Nanobody substitutions against a RelE/ParE family toxin

The target is a type II toxin-antitoxin system RelE/ParE family toxin from an Anaerolineales bacterium.

Target sequence: MKAKILWLESALQDLEALSAKDIDLILRRVDLLSTFSFMGAPMLFDEWEGYRQLICGNQRVIYQVLEDGKIIEIAYIRHTCQHL

Starting nanobody, numbered sequentially along the chain: EVQLQASGGGFVQPGGSLRLSCAASGYTGRVIAVGWFRQAPGKEREFVSAINTYSPSLTYYADSVKGRFTISRDNSKNTVYLQMNSLRAEDTATYYCAPLIPYGDPYDPSDYDYWGQGTQVTVSS

Co-folded model of the target and the binder:
Amino acid sequence: MKAKILWLESALQDLEALSAKDIDLILRRVDLLSTFSFMGAPMLFDEWEGYRQLICGNQRVIYQVLEDGKIIEIAYIRHTCQHL
Amino acid sequence: EVQLQASGGGFVQPGGSLRLSCAASGYTGRVIAVGWFRQAPGKEREFVSAINTYSPSLTYYADSVKGRFTISRDNSKNTVYLQMNSLRAEDTATYYCAPLIPYGDPYDPSDYDYWGQGTQVTVSS
Repeated sequence: MKAKILWLESALQDLEALSAKDIDLILRRVDLLSTFSFMGAPMLFDEWEGYRQLICGNQRVIYQVLEDGKIIEIAYIRHTCQHL
Repeated sequence: EVQLQASGGGFVQPGGSLRLSCAASGYTGRVIAVGWFRQAPGKEREFVSAINTYSPSLTYYADSVKGRFTISRDNSKNTVYLQMNSLRAEDTATYYCAPLIPYGDPYDPSDYDYWGQGTQVTVSS
């Protein structure tokens, strides 16, 4: 029923570079993904096919829903002003 | 490797309080959370509480302990505490702490590894 959150190394590196305030907001919103896996918006560009983005203040969390909804894979965190 | 040691157990009357400690030594790697679990004789290990290591305000509690137990972390960093208030006979168990693997649910004991020795909590009149 609840999805498990998998943090890829790339996402942990991105997270560790952020302020404590940004980290707290991201972690609280990502925690919700275990229950509301599709709350982020799909990324509609070809190079991002299958990815979703969850906006957390001035950061976006880029993730996938895998294993028929059993796993949420957190892949990257990017500033919202950063071109993808 | 993470080495986590639970301590602070003891005998206490119903309604009493204890504070458990979970101390890590020599390890500061990517541990996403530290969890507390308990096991009574003849029962499965059950989730009690967990705290996120990147954001200590992100805490998790089993319904059976909400409002009575408080998990916290030392700001200097290597110790997680479980403050247990309003203790009941049903809280009697061996209490364990363990790190959450990076691929895990804070509530699921199978997603924790490197289990250390437990500390006995006995609530008895």

Every structure and outcome here comes from computational prediction, and none has been measured.

Q: In the binder's CDR3, Y103 rests against L6 on a strand of the target. What does Y103F do?

A: The modelled interface improves greatly, and this design becomes the incumbent, the best so far and the basis for the next trial. F103 reaches the target's K4 and I71 as well as L6, while the binder's Y54 loses a hydrogen bond to target E16. The ring may settle better on this largely nonpolar patch in this design.

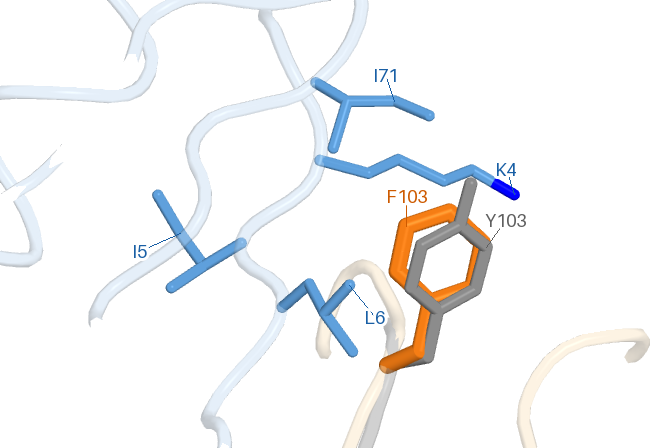
Y103F beside target K4, I5, L6 and I71, with the old side chain gray, the new one orange and target residues blue. Here and below, any dashes link polar atoms that lie close in one sampled model; the text follows the consensus of the predictions, so the two can differ.

Q: The binder's R30, in CDR1, forms salt bridges with target E9 and E16 and touches L12. F103 sits on the strand patch, and D105 in CDR3 has no stable partner. How does R30S/F103Y/D105N fare?

A: The modelled interface deteriorates sharply, and the incumbent stays. The binder has no reliable predicted placement, so there are no new contacts to read, and the loss cannot be assigned to any one substitution.

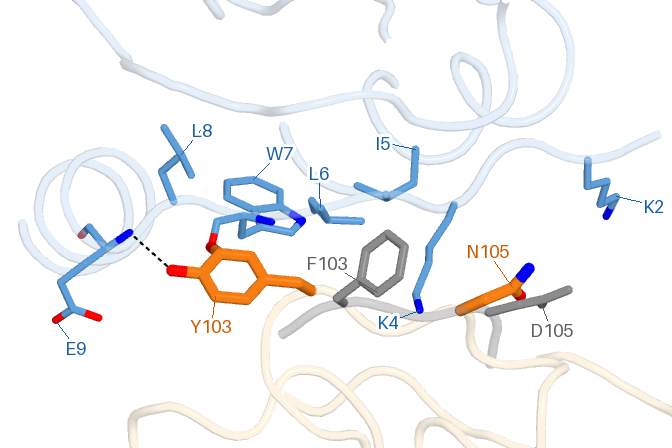
F103Y and D105N near the target stretch from K4 to E9.

Q: In CDR2, the binder's S55 lies against D24 on a target helix and hydrogen-bonds to it. What follows from S55P?

A: A large deterioration, with no trustworthy model of the complex. Proline has neither a hydroxyl nor a backbone NH to donate, and it restricts the backbone, so it may cost both the bond and the loop's shape.

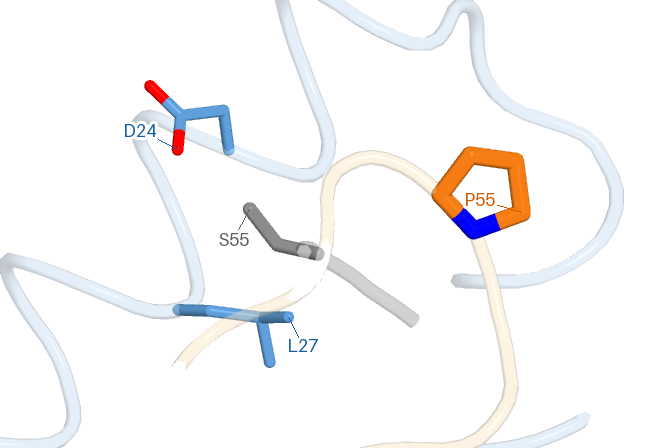
S55P with target D24 and L27.

Q: The binder's P102, in CDR3, makes a backbone-to-backbone hydrogen bond with target W7. What about P102L?

A: Here the modelled interface improves by a wide margin, giving a new incumbent. L102 keeps the bond and also leans on W7. In the binder, F103 adds target I5 and Y54 regains its bond to E16, though R30 lets go of L12 and E16. Removing proline's constraint while supplying nonpolar bulk probably helps the loop lie along the target strand.

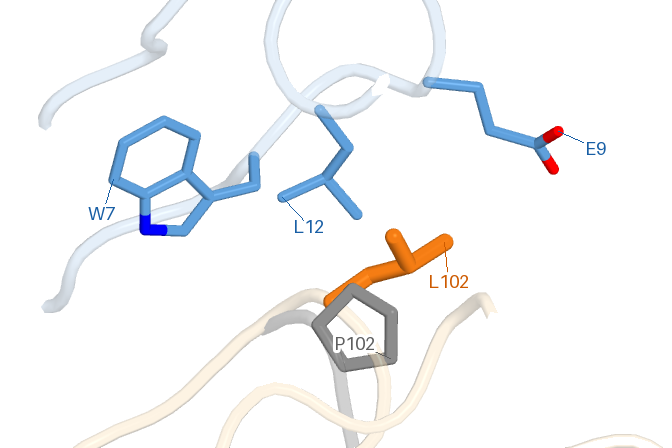
P102L with target W7, E9 and L12.

Q: The binder's Y54, in CDR2, covers L12, L15 and E16 on a target helix and hydrogen-bonds to E16. How does Y54V compare?

A: The modelled interface deteriorates, so the incumbent stands. V54 touches L15, E16 and I23 but loses L12 and the hydrogen bond, and neighboring S55 no longer presses on target D24. A short, branched side chain may be unable to span this helix face.

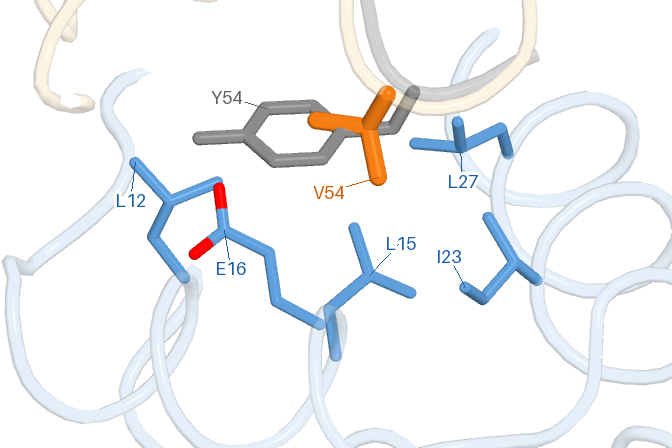
Y54V among target L12, L15, E16, I23 and L27.

Q: The binder's R30 now lies against target E9 and forms a salt bridge with it. Does R30K change anything?

A: The modelled interface holds level, and R30 is retained. Lysine reproduces both interactions with E9, as one might expect of another long, positive side chain, although the binder's F103 slips off target I5.

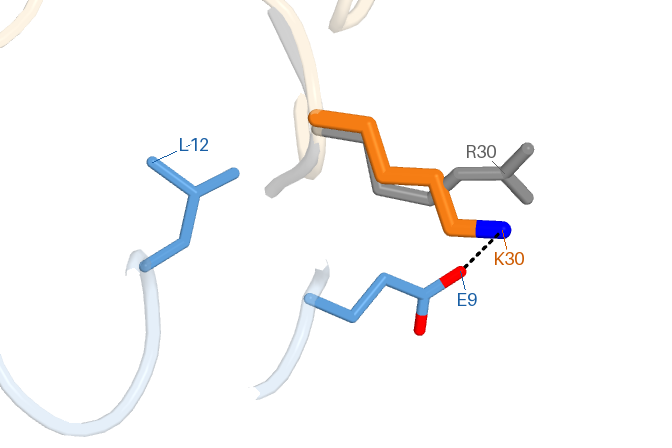
R30K with target E9 and L12.

Q: The binder's L102 contacts target W7 through both backbone and side chain. What happens with L102Y?

A: There is little difference, and the incumbent remains. Y102 preserves the backbone bond and rests on target L6 instead of W7, while the binder's R30 and L58 pick up target L12 and R28, respectively. The position seems to have room for a ring without profiting from it.

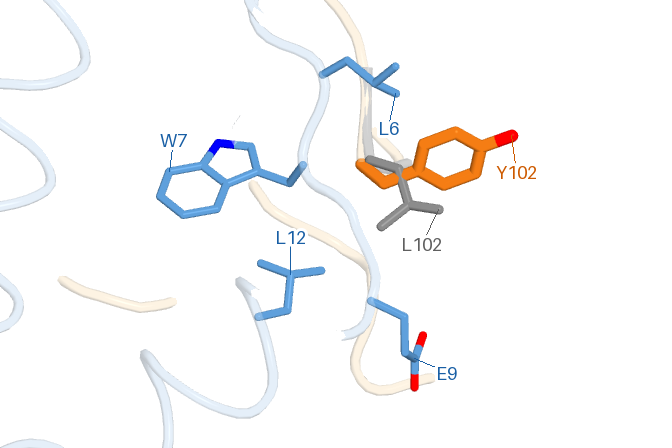
L102Y with target L6, W7, E9 and L12.

Q: In CDR3, the binder's D111 sits against target K4 in a salt bridge. What is the effect of D111E?

A: The modelled interface deteriorates severely, and the substitution is dropped. No dependable binding arrangement emerges, even though the charge is the same. The extra methylene might misplace the carboxylate or disturb the loop, but there are no contacts to settle which.

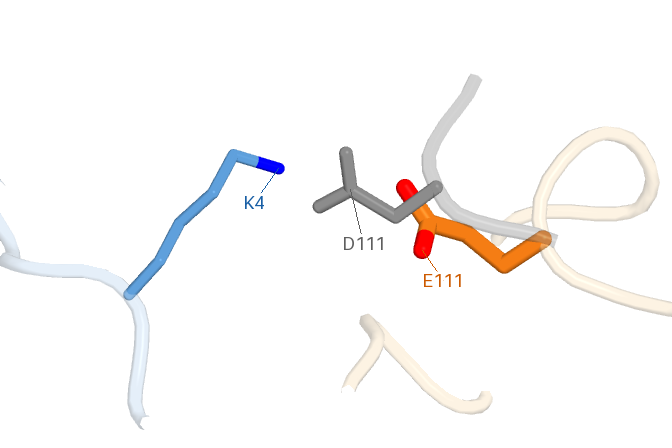
D111E with target K4.

Q: Back at the binder's L102, on target W7, how does L102I do?

A: The modelled interface is essentially unchanged, so leucine stays. Like tyrosine, isoleucine keeps the backbone bond and turns to target L6. The binder's R30 regains target L12 and the E16 salt bridge while packing less on E9. The exact shape of the nonpolar group at 102 appears to matter little.

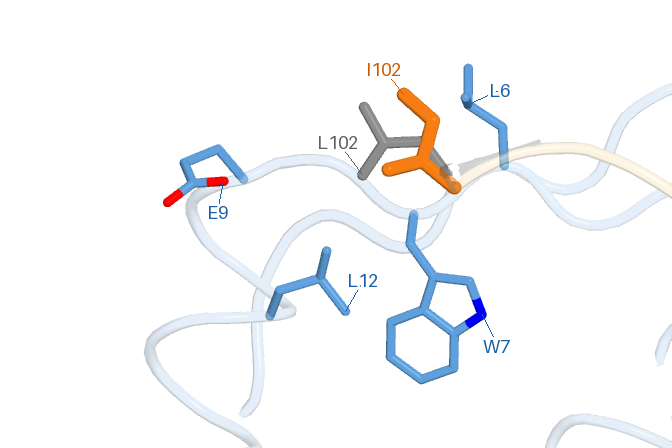
L102I with target L6, W7, E9 and L12.

Q: And if the same leucine, lying against target W7, undergoes L102D?

A: This time the modelled interface deteriorates, and the incumbent is kept. The backbone bond survives and the binder's R30 picks up target L12, but D102 packs on neither W7 nor L6. A short, charged side chain is probably a poor neighbor for those hydrophobic residues.

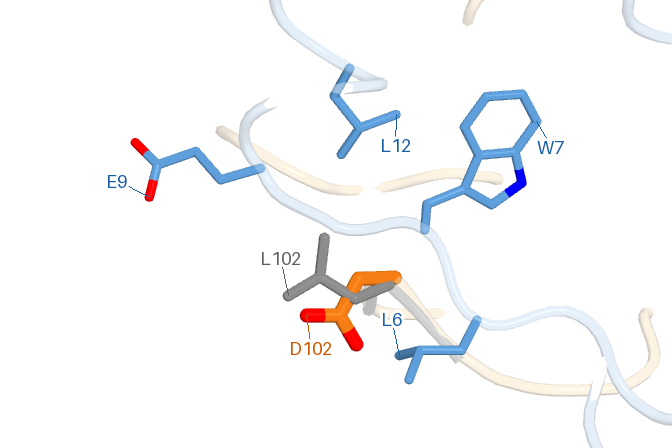
L102D with target L6, W7, E9 and L12.

Q: The binder's R30 is still paired with target E9. What does R30L bring?

A: It brings a steep deterioration of the modelled interface and is discarded. L30 finds no consistent contact with the target. A branched hydrophobic group may suit this spot beside a glutamate poorly, but the contacts do not explain so large a loss.

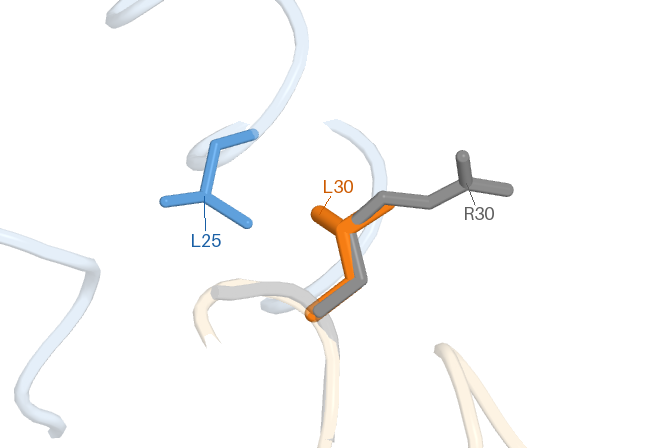
R30L with target L25, the old binder laid onto the new pose.

Q: R30G removes that same E9-pairing side chain from the binder altogether. What is the result?

A: The modelled interface comes out about even, and the incumbent is unchanged. G30 only grazes target L12. The salt bridge therefore looks dispensable, and its loss alone cannot account for the leucine result.

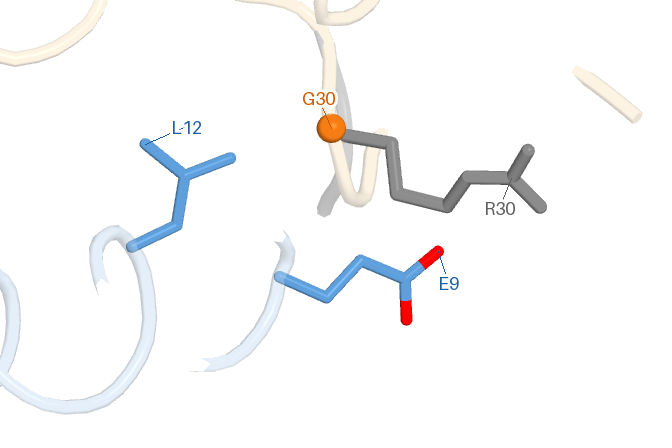
R30G with target E9 and L12.

Q: Y54F takes from the binder the hydroxyl that bonds to target E16, leaving the ring that covers L12, L15 and E16. How does it fare?

A: No real change appears, and Y54 is kept. F54 covers the same residues without the hydrogen bond. Taken with valine, this suggests that reach across the helix matters more than the hydroxyl.

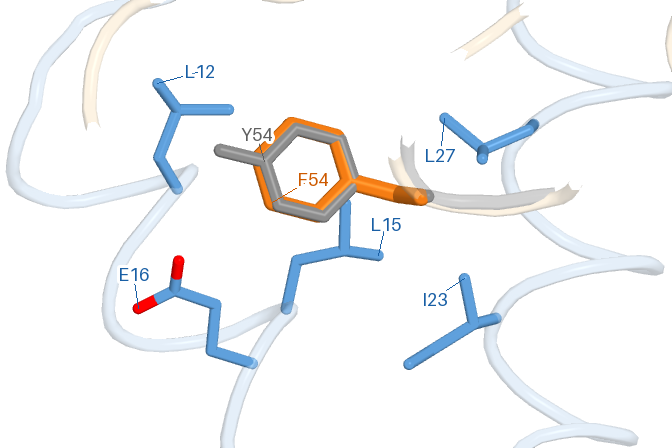
Y54F among target L12, L15, E16, I23 and L27.

Q: In the binder's CDR1, G29 just brushes target L12 and E16, and A33 makes no lasting contact. Y54 lies on L12, L15 and E16, bonded to the last. What comes of G29F/A33N/Y54R?

A: The modelled interface improves, and all three substitutions enter the incumbent. F29 spreads over target E9, L12, Q13 and E16. R54 gives up L15 but keeps L12 and forms a salt bridge with E16, and the binder's S55 gains target L27. N33 still has no regular partner. Wider coverage of the helix and the new charge pair are both plausible reasons, but the trial does not separate the three changes.

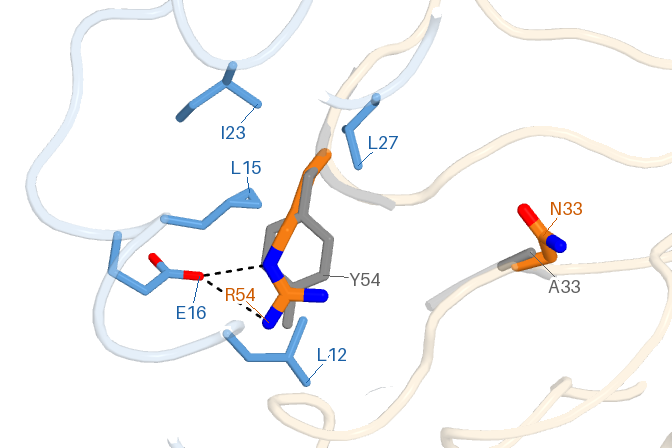
Y54R and A33N with target L12, L15, E16, I23 and L27.

Q: The binder's F103 now contacts target K4, I5, L6 and I71. What does F103Y do on its own?

A: The modelled interface stays much as it was, and F103 is retained. Y103 keeps all those neighbors except I5. Since the opposite substitution helped so much in the starting design, the preference seems to depend on the rest of the binder, and the hydroxyl cannot simply be called harmful.

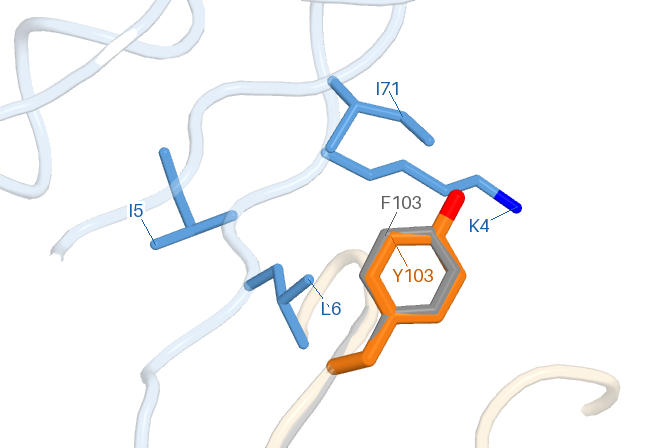
F103Y with target K4, I5, L6 and I71.

Q: In CDR1, the binder's Y27 makes only glancing contact with target E9. What about Y27S?

A: It leaves the modelled interface about the same and is not carried forward. S27 has no persistent target contact, which suggests that the ring contributes little at this edge.

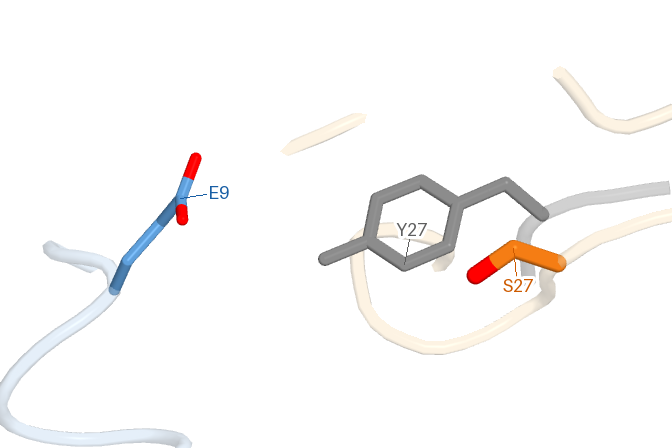
Y27S with target E9.

Q: In this incumbent, the binder's R30 rests on target E9 without a salt bridge. How does R30H compare?

A: The modelled interface neither improves nor deteriorates appreciably, so R30 stays. H30 skims target E9 and L12, while the binder's F29 loses E9 and R54 loses its salt bridge to E16. That these losses cost so little suggests that neither contact is decisive alone.

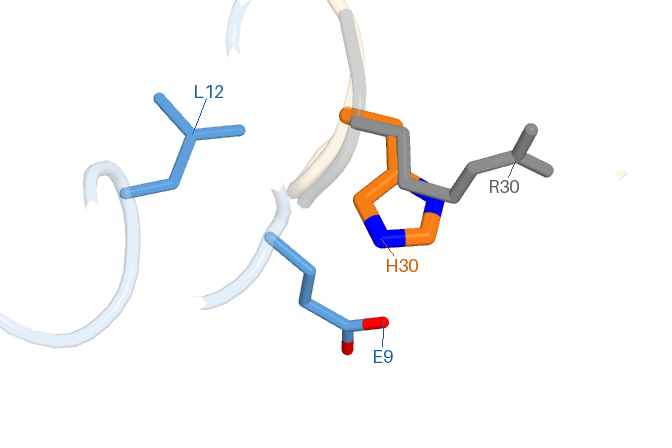
R30H with target E9 and L12.

The best design overall carries G29F/A33N/Y54R/P102L/Y103F. Its modelled interface is confidently predicted and greatly improved over the start.

Its sequence: EVQLQASGGGFVQPGGSLRLSCAASGYTFRVINVGWFRQAPGKEREFVSAINTRSPSLTYYADSVKGRFTISRDNSKNTVYLQMNSLRAEDTATYYCAPLILFGDPYDPSDYDYWGQGTQVTVSS

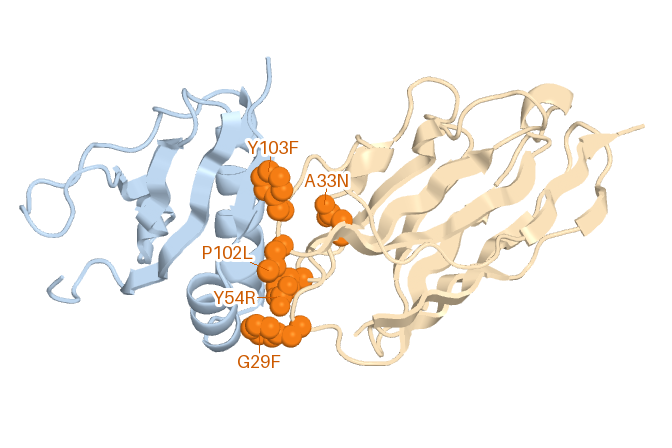
The whole final complex, with the target pale blue, the binder pale orange and the side chains that differ from the start as orange spheres.

Along the target strand from K4 to W7, the predictions favor a CDR3 that pairs backbone to backbone, with binder 102 bonded to W7 and G104 to I5. Position 102 does best with a sizeable, mostly nonpolar side chain such as leucine, isoleucine or tyrosine. Position 103 lays an aromatic ring over target K4, L6 and I71, with phenylalanine the safer choice. The binder's D108 and D111 meet the positive charge of target K4.

On the helix from target E9 to E16, the predictions favor long or aromatic side chains that cover L12: tyrosine or phenylalanine at binder 54, or R54 with F29, tested only together with N33. Binder 27 accepts serine, and 30 tolerates lysine, glycine or histidine. On the other helix, the binder's S55, S57 and framework Y60 hydrogen-bond to target D24, R28 and D31, respectively, and L58 covers L27, though of these only S55 is varied.

The predictions argue against proline at binder 55 or 102, aspartate at 102, valine at 54, leucine at 30, glutamate at 111, and the combination R30S/F103Y/D105N.